Reshaping a minibinder against a thioredoxin domain

The binder covers a patch of mostly oily strands and loops, flanked by a charged helix, on a thioredoxin domain-containing protein from Chloroflexota. All structures and binding effects described here are computed predictions, not measurements.

The target, possibly one domain of a larger protein: MGIKSKTDLYLPEFNFQNQNGVYISDSDFSSKLVLVTFMYTNCKTECPAALNELKNFEKIRNEYNDELNIIIFSIDPVNDTQLQVKNLLNKYELNNSLDYLIADKYDLKVIWEHFYVPVAYVQSKSLKDNLILHSIPAYLISNQNKFTLIYTEFDIDSIKVDIKNILN

The starting binder, 87 residues long: MVEVRYENGVLYIKFIRENLTVGIAIFDAEDPEYYEVDVEYYLHEEGRVFSIIRFTVPKEDLEDVLEVLEKMIDEQERVVDERARRR

Modelled complex:
């Protein structure tokens, strides 16, 4: 189960483009329940698993008449192009089901710091690509009702239970 | 304060700060050329672990990873400390 934040950890101000080039802002969600998580397109293990779980989650989202929204903030702004993100989401049939937000490194870093998501890059001596050190937390946020539930790792079963309890 | 402990094949490093504690566990991965690294950020104000980083790293890259982790911890300490002051 998610753990209620003791502080004011709400959806911060932003205005970023999604995978379809549409500008999405925090105000679009002022009266909505929002699931927030973090990914990058070159993530080969944990992100595909999370995307598969989100695909199965779509039935639940539709049951609540779009009162639930899903936001993914990029953690690899250099490589997460609109085209790469769109191709990834289409592979999981999620292109119309969530907003994967893309911005420059400095704008995204404000978001990462807001959510206490440390991100760093390490050049490997032996591997072709850099290592990206990051967490994959999730946050279930209601700015209207002034609460945030924290999931230190993406745990879809806990998230589903909490959503049903909130929206039922 | 930094506490270091080696126990049952796991190297534990703990960074204890005023508003943040970070624990690092390093152990052999299934692939003998790699270490497993688990990093947990404990926010004192929240009273719980808030962020978890889990990854494998080629053994030859461990020193570079540890240097980056120390810088990440310093940066996260700055973020956490600044928020504590605003409250």
């Amino acid at each position: 189960m998610g753990i209620k934040s003791k502080t004011d950890l709400y959806l911060p101000e932003f205005n970023f483009q999604n995978q379809n080039g549409v500008y999405i802002s925090d105000s679009d969600f002022s009266s909505k329940l929002v699931l927030v998580t973090f990914m990058y397109t070159n993530c080969k293990t944990e992100c595909p698993a999370a995307l598969n779980e989100l695909k199965n989650f779509e039935k639940i989202r539709n049951e609540y008449n779009d009162e639930l929204n899903i936001i993914i903030f990029s953690i690899d702004p250099v490589n997460d192009t609109q085209l790469q993100v769109k191709n990834l989401l289409n592979k999981y049939e999620l292109n119309n089901s969530l907003d994967y937000l893309i911005a420059d490194k400095y704008d995204l870093k404000v978001i990462w710091e807001h959510f206490y998501v440390p991100v760093a890059y390490v050049q490997s001596k032996s591997l072709k690509d850099n290592l990206i050190l990051h967490s994959i937390p999730a946050y279930l946020i209601s700015n209207q009702n002034k609460f945030t539930l924290i999931y230190t790792e993406f745990d879809i079963d806990s998230i589903k239970v909490d959503i049903k309890n909130i929206l039922n | 304060m930094v506490e270091v402990r080696y126990e049952n094949g796991v190297l534990y490093i703990k960074f204890i700060r005023e508003n943040l504690t970070v624990g690092i566990a390093i152990f052999d991965a299934e692939d003998p050329e790699y270490y497993e690294v688990d990093v947990e950020y404990y926010l004192h104000e929240e009273g719980r672990v808030f962020s978890i980083i889990r990854f494998t790293v080629p053994k030859e890259d461990l020193e570079d990873v540890l240097e980056v982790l120390e810088k990440m911890i310093d940066e996260q300490e700055r973020v956490v400390d600044e928020r504590a002051r605003r409250r």

The binder lays its fifth strand and its helix across the target's Tyr116, Pro118 and Leu133. Each trial alters the template, meaning the best design so far. Changed residues are always the binder's, and the residues they touch are the target's.

Trial 1 combines Glu46His, Ile53Val and Val65Met. Loop residue Glu46 hydrogen-bonds to Ser5, Lys6 and Thr7, strand residue Ile53 touches Pro118, Leu133, His134 and Ser135, and Val65 in the helix meets Val122. The set weakens predicted affinity and is dropped. His46 only grazes the target, Val53 loses Pro118 and Leu133, and Met65 shifts to Leu133. Lost hydrogen bonds and thinner packing may both contribute.

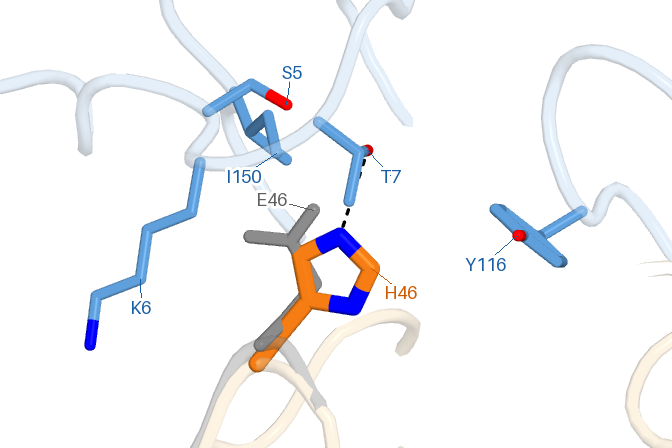
Glu46His near Ser5, Lys6 and Thr7, with the old side chain gray, the new one orange and target residues blue. Only one of the repeated predictions is pictured each time, with dashes for its possible hydrogen bonds; the text counts only contacts that most of the models share.

Trial 2 pairs Glu46Thr, at the same hydrogen-bonding site, with Met72Trp in the helix, where methionine spans Pro118, Val119, Ala120 and Leu133. The pair badly hurts modelled binding, so the template stays. Thr46 makes no lasting contact and Trp72 keeps only Pro118. A rigid ring may be unable to follow this surface as methionine does, though the loop change could share the blame.

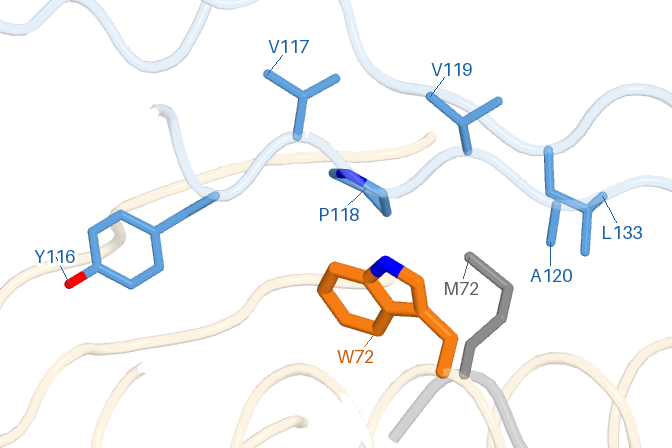
Met72Trp beside Pro118, Val119, Ala120 and Leu133.

Trial 3 makes Arg87Gln at the binder's tail, which rests against Thr7. The predicted effect is to leave binding about as it is, and the change is not kept. Gln87 lets go of the target, suggesting that this contact is worth little.

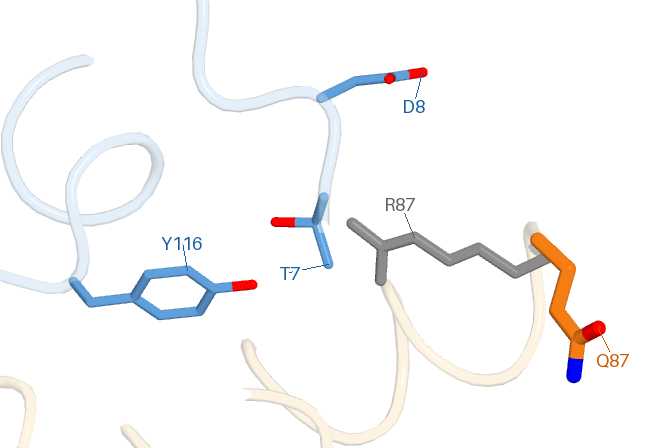
Arg87Gln near Thr7 and Asp8.

Trial 4 joins Arg87Gln with Arg83Lys. From the helix, Arg83 hydrogen-bonds to Tyr116 and the backbone of Glu113 and His114. Should the binder carry both, its affinity is expected to hold steady, and neither is adopted. Gln87 brushes Thr7, while Lys83 keeps the backbone bonds and leans on Tyr116, which is apparently enough.

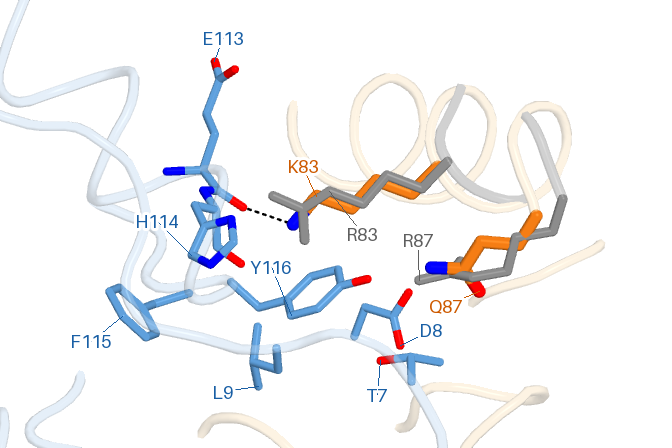
Arg83Lys and Arg87Gln near Thr7, Glu113, His114 and Tyr116.

Trial 5 tries Arg54Glu on the fifth strand, where the arginine forms a salt bridge with Glu153. Once it is made, the computed interaction is essentially preserved, and the template stands. Glu54 has no stable partner. The bridge probably adds little, as is common when water competes for the charges.

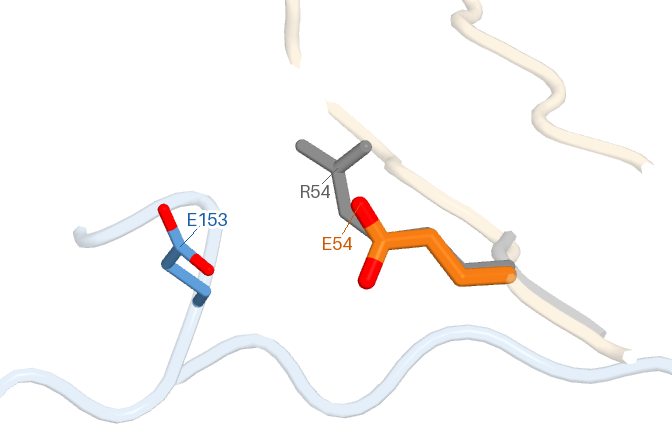
Arg54Glu near Glu153.

Trial 6 makes Ile53Phe, amid Pro118, Leu133, His134 and Ser135. It lowers predicted affinity and is discarded. Phe53 touches the same residues, so the contacts alone do not explain the loss.

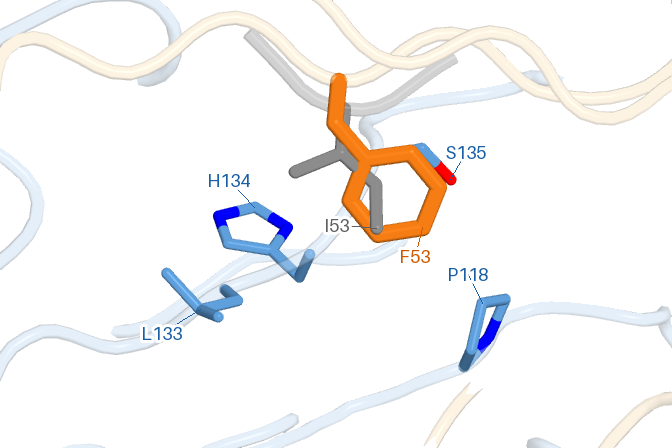
Ile53Phe beside Pro118, Leu133, His134 and Ser135.

Trial 7 combines two strand changes, Tyr41Met and Ile52Leu. Tyr41 lies against Pro118, and Ile52 against Thr152 and Glu153. The pair is roughly neutral for modelled binding and is not retained. Both replacements keep their partners, so these sites seem to accept other hydrophobic shapes.

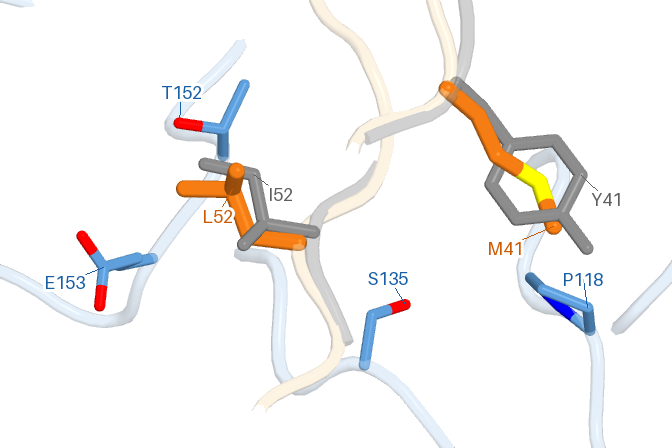
Ile52Leu and Tyr41Met with Pro118, Thr152 and Glu153.

Trial 8 puts Asp61Leu together with the tail change Arg87Gln. Early in the helix, Asp61 hydrogen-bonds to Ser124 and the backbone of Lys125. Predicted binding stays about level, as does the template. Gln87 skims Thr7, and Leu61 nestles against Ser124, Ser126 and Leu127, perhaps making up in packing for the lost bonds.

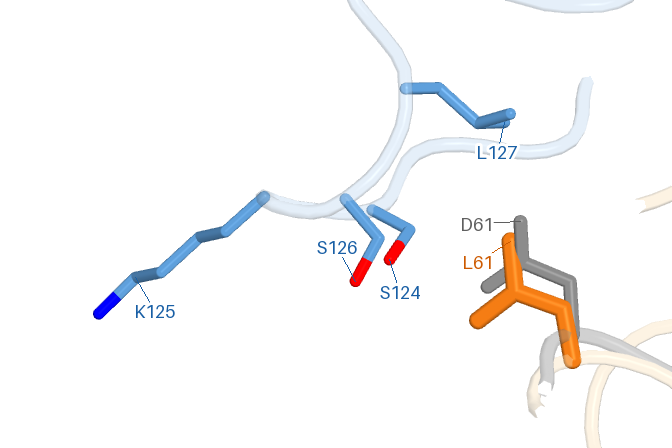
Asp61Leu beside Ser124, Lys125, Ser126 and Leu127.

Trial 9 pairs Ser51Thr with Val79Glu. Strand residue Ser51 lightly touches Tyr116, Pro118 and Ser135, while Val79 in the helix meets Glu113 and Tyr116. With both, affinity is expected to fall, and they are set aside. Thr51 contacts Pro118 and bonds to the Tyr116 backbone, but Glu79 loses Tyr116 and brings a negative charge close to Glu113. Repulsion is a plausible cause, though neither change is tested alone.

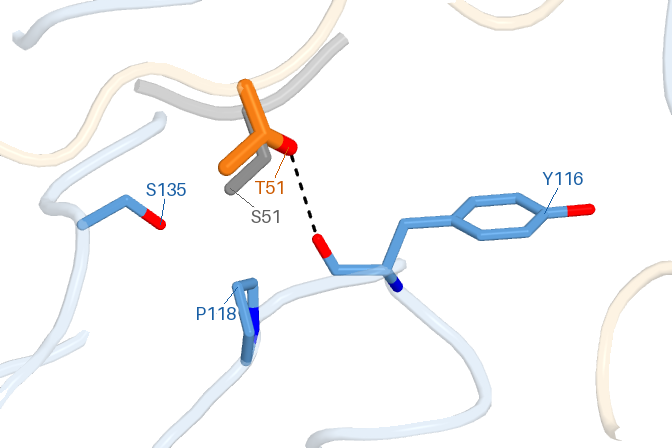
Ser51Thr near Tyr116, Pro118 and Ser135.

Trial 10 makes Val79Asp and Arg83Trp, replacing helix residues that both contact Glu113 and Tyr116. The computed interaction is severely undermined, and the template is unchanged. Asp79 comes away from the target, and Trp83 trades the hydrogen bonds for a contact with Thr7. Together they probably cost the helix much of its hold around Tyr116.

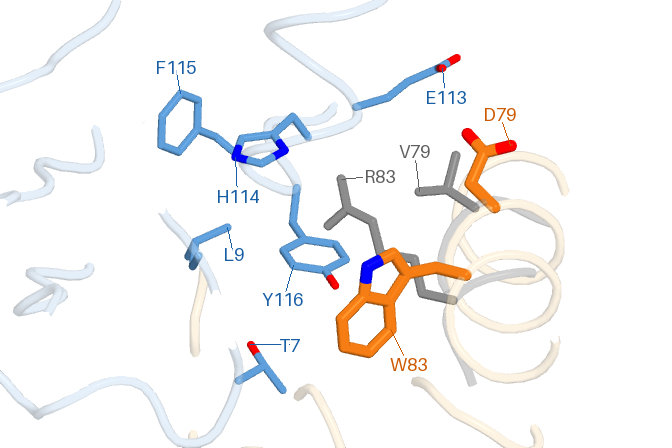
Arg83Trp and Val79Asp near Thr7, Glu113, His114 and Tyr116.

Trial 11 tries Ser51Leu, where serine sits loosely by Tyr116 and Pro118. This weakens predicted affinity and is dropped. Leu51 reaches Tyr116, Pro118 and Pro137, but the binder's Ile53 loses Pro118 and Leu133. The added bulk may prop the strand away from the surface.

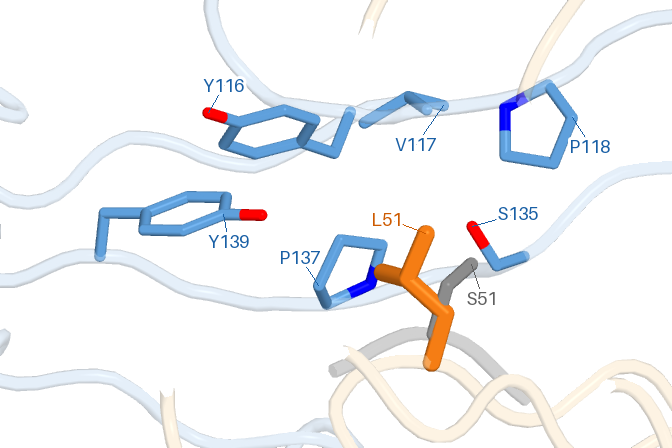
Ser51Leu among Tyr116, Pro118, Ser135 and Pro137.

Trial 12 makes Tyr34Phe and Tyr41Phe on the fourth strand. Tyr34 grazes Leu127, and Tyr41 rests on Pro118. The pair helps modelled binding and becomes the template. Phe34 settles against Leu127, Phe41 keeps Pro118, and the binder's Ser51 draws closer to that proline. Removing hydroxyls probably suits these nonpolar partners, although the credit cannot be divided.

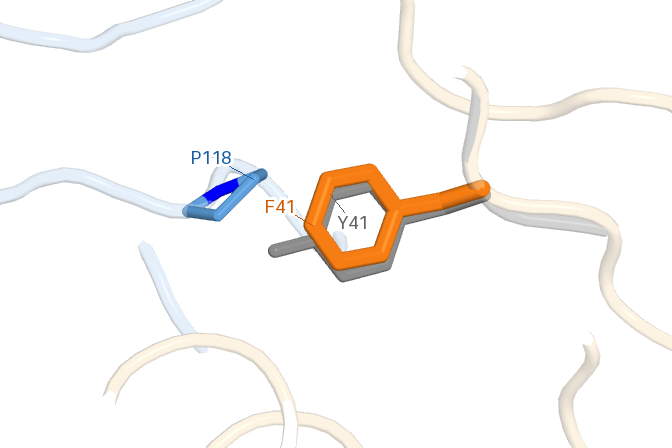
Tyr41Phe beside Pro118.

Trial 13 combines Phe50Arg, Met72Gln and Gln76Leu. Strand residue Phe50 sits among Leu9, Tyr116, Tyr139 and Ile150, Met72 covers the stretch from Pro118 to Ala120 plus Leu133, and Gln76 in the helix touches Pro118. The predicted effect is to weaken binding sharply, so none is kept. Arg50 merely brushes Thr152, Gln72 bonds to the Val119 backbone but loses Leu133, and Leu76 moves to Tyr116. Putting polar groups at two oily sites is the likely cost.

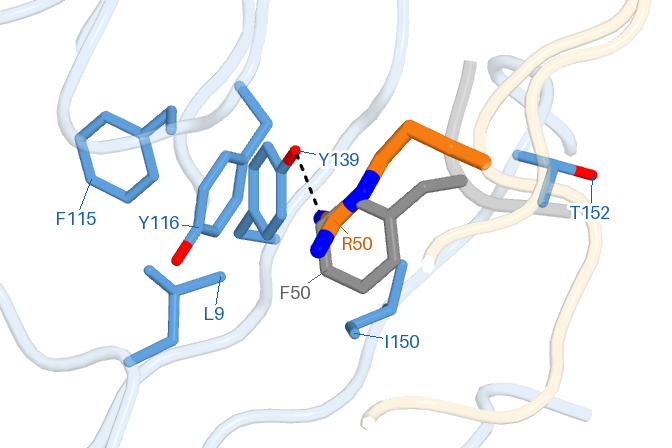
Phe50Arg near Leu9, Tyr116, Tyr139, Ile150 and Thr152.

Trial 14 makes Ser51Ala. In the current template, the serine touches Pro118 and hydrogen-bonds to the Tyr116 backbone. With alanine, affinity is expected to rise, and the change is carried forward. Ala51 keeps Pro118 without the hydrogen bond. Since both designs with larger residues here fared worse, the site seems to prefer something small and nonpolar.

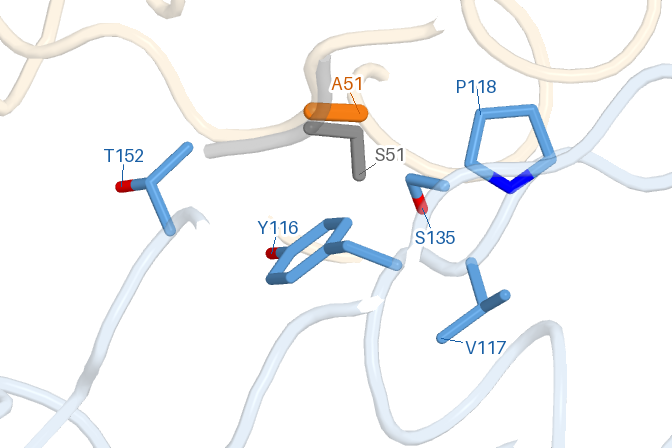
Ser51Ala near Tyr116, Pro118 and Ser135.

Trial 15 returns to Arg87Gln, with the arginine now only skimming Thr7. The computed interaction is preserved, and the template stays. Gln87 makes the same faint contact, again suggesting that the tail contributes little.

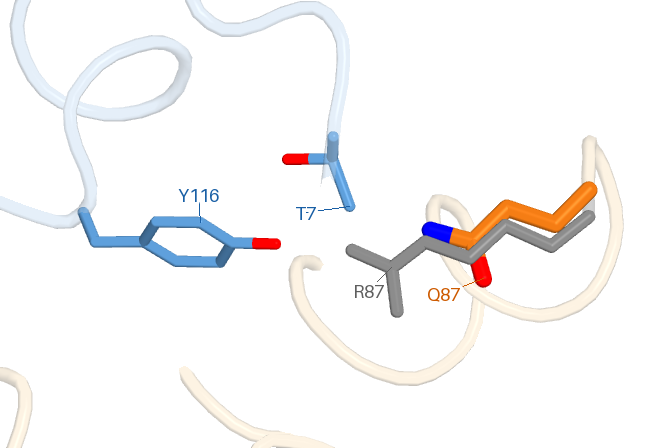
Arg87Gln near Thr7 and Tyr116.

Trial 16 combines Val49Ile, Phe55Val and Arg83His. On the fifth strand, Val49 hydrogen-bonds through its backbone to Thr152 and Phe55 touches Leu133, while Arg83 bonds to Tyr116 and the His114 backbone. The set improves predicted affinity and is adopted. Ile49 and Val55 keep those contacts, and His83 retains arginine's bonds while also reaching the Glu113 backbone. The binder's Val65 and Val68 now meet Leu133, perhaps because the smaller Val55 makes room, but no single change can be credited.

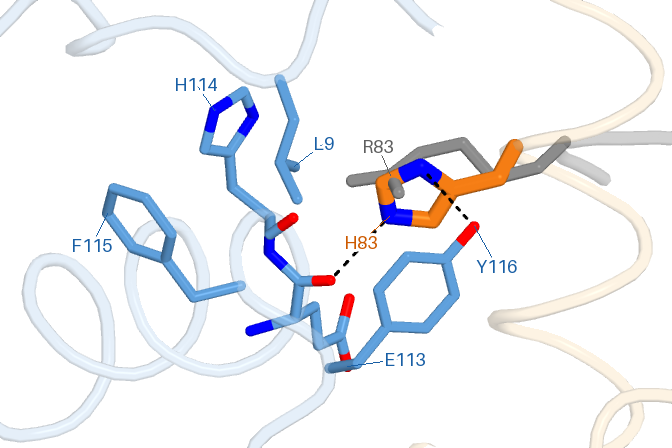
Arg83His beside Glu113, His114 and Tyr116.

The best design overall comes from trial 16 and carries Tyr34Phe, Tyr41Phe, Val49Ile, Ser51Ala, Phe55Val and Arg83His. It is predicted to bind far better than the starting design, with a confidently modelled interface.

Its sequence: MVEVRYENGVLYIKFIRENLTVGIAIFDAEDPEFYEVDVEFYLHEEGRIFAIIRVTVPKEDLEDVLEVLEKMIDEQERVVDEHARRR

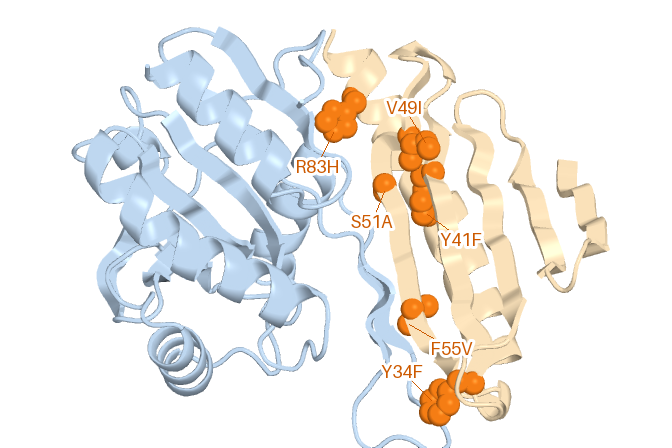
The final complex, with the target pale blue, the binder pale orange and side chains that differ from the start as orange spheres.

The predictions favor close-fitting, nonpolar cover for the target's Pro118 and Leu133. The binder's Phe41 and small Ala51 meet the proline, Ile53 and the valines at 55, 65 and 68 gather around the leucine, and flexible Met72 spans both. At the target's Tyr116, they favor an aromatic at binder position 50, an uncharged residue such as valine at 79, and a hydrogen-bond donor such as histidine at 83 that can also reach the backbone of Glu113 and His114. Binder positions 54, 61 and 87 look tolerant.

The clearest things to avoid are leucine at 51 and phenylalanine at 53. Evidence from combined changes also argues against acids at 79 near the target's Glu113, tryptophan at 72 or 83, polar replacements at 50 and 72, and replacing the binder's Glu46.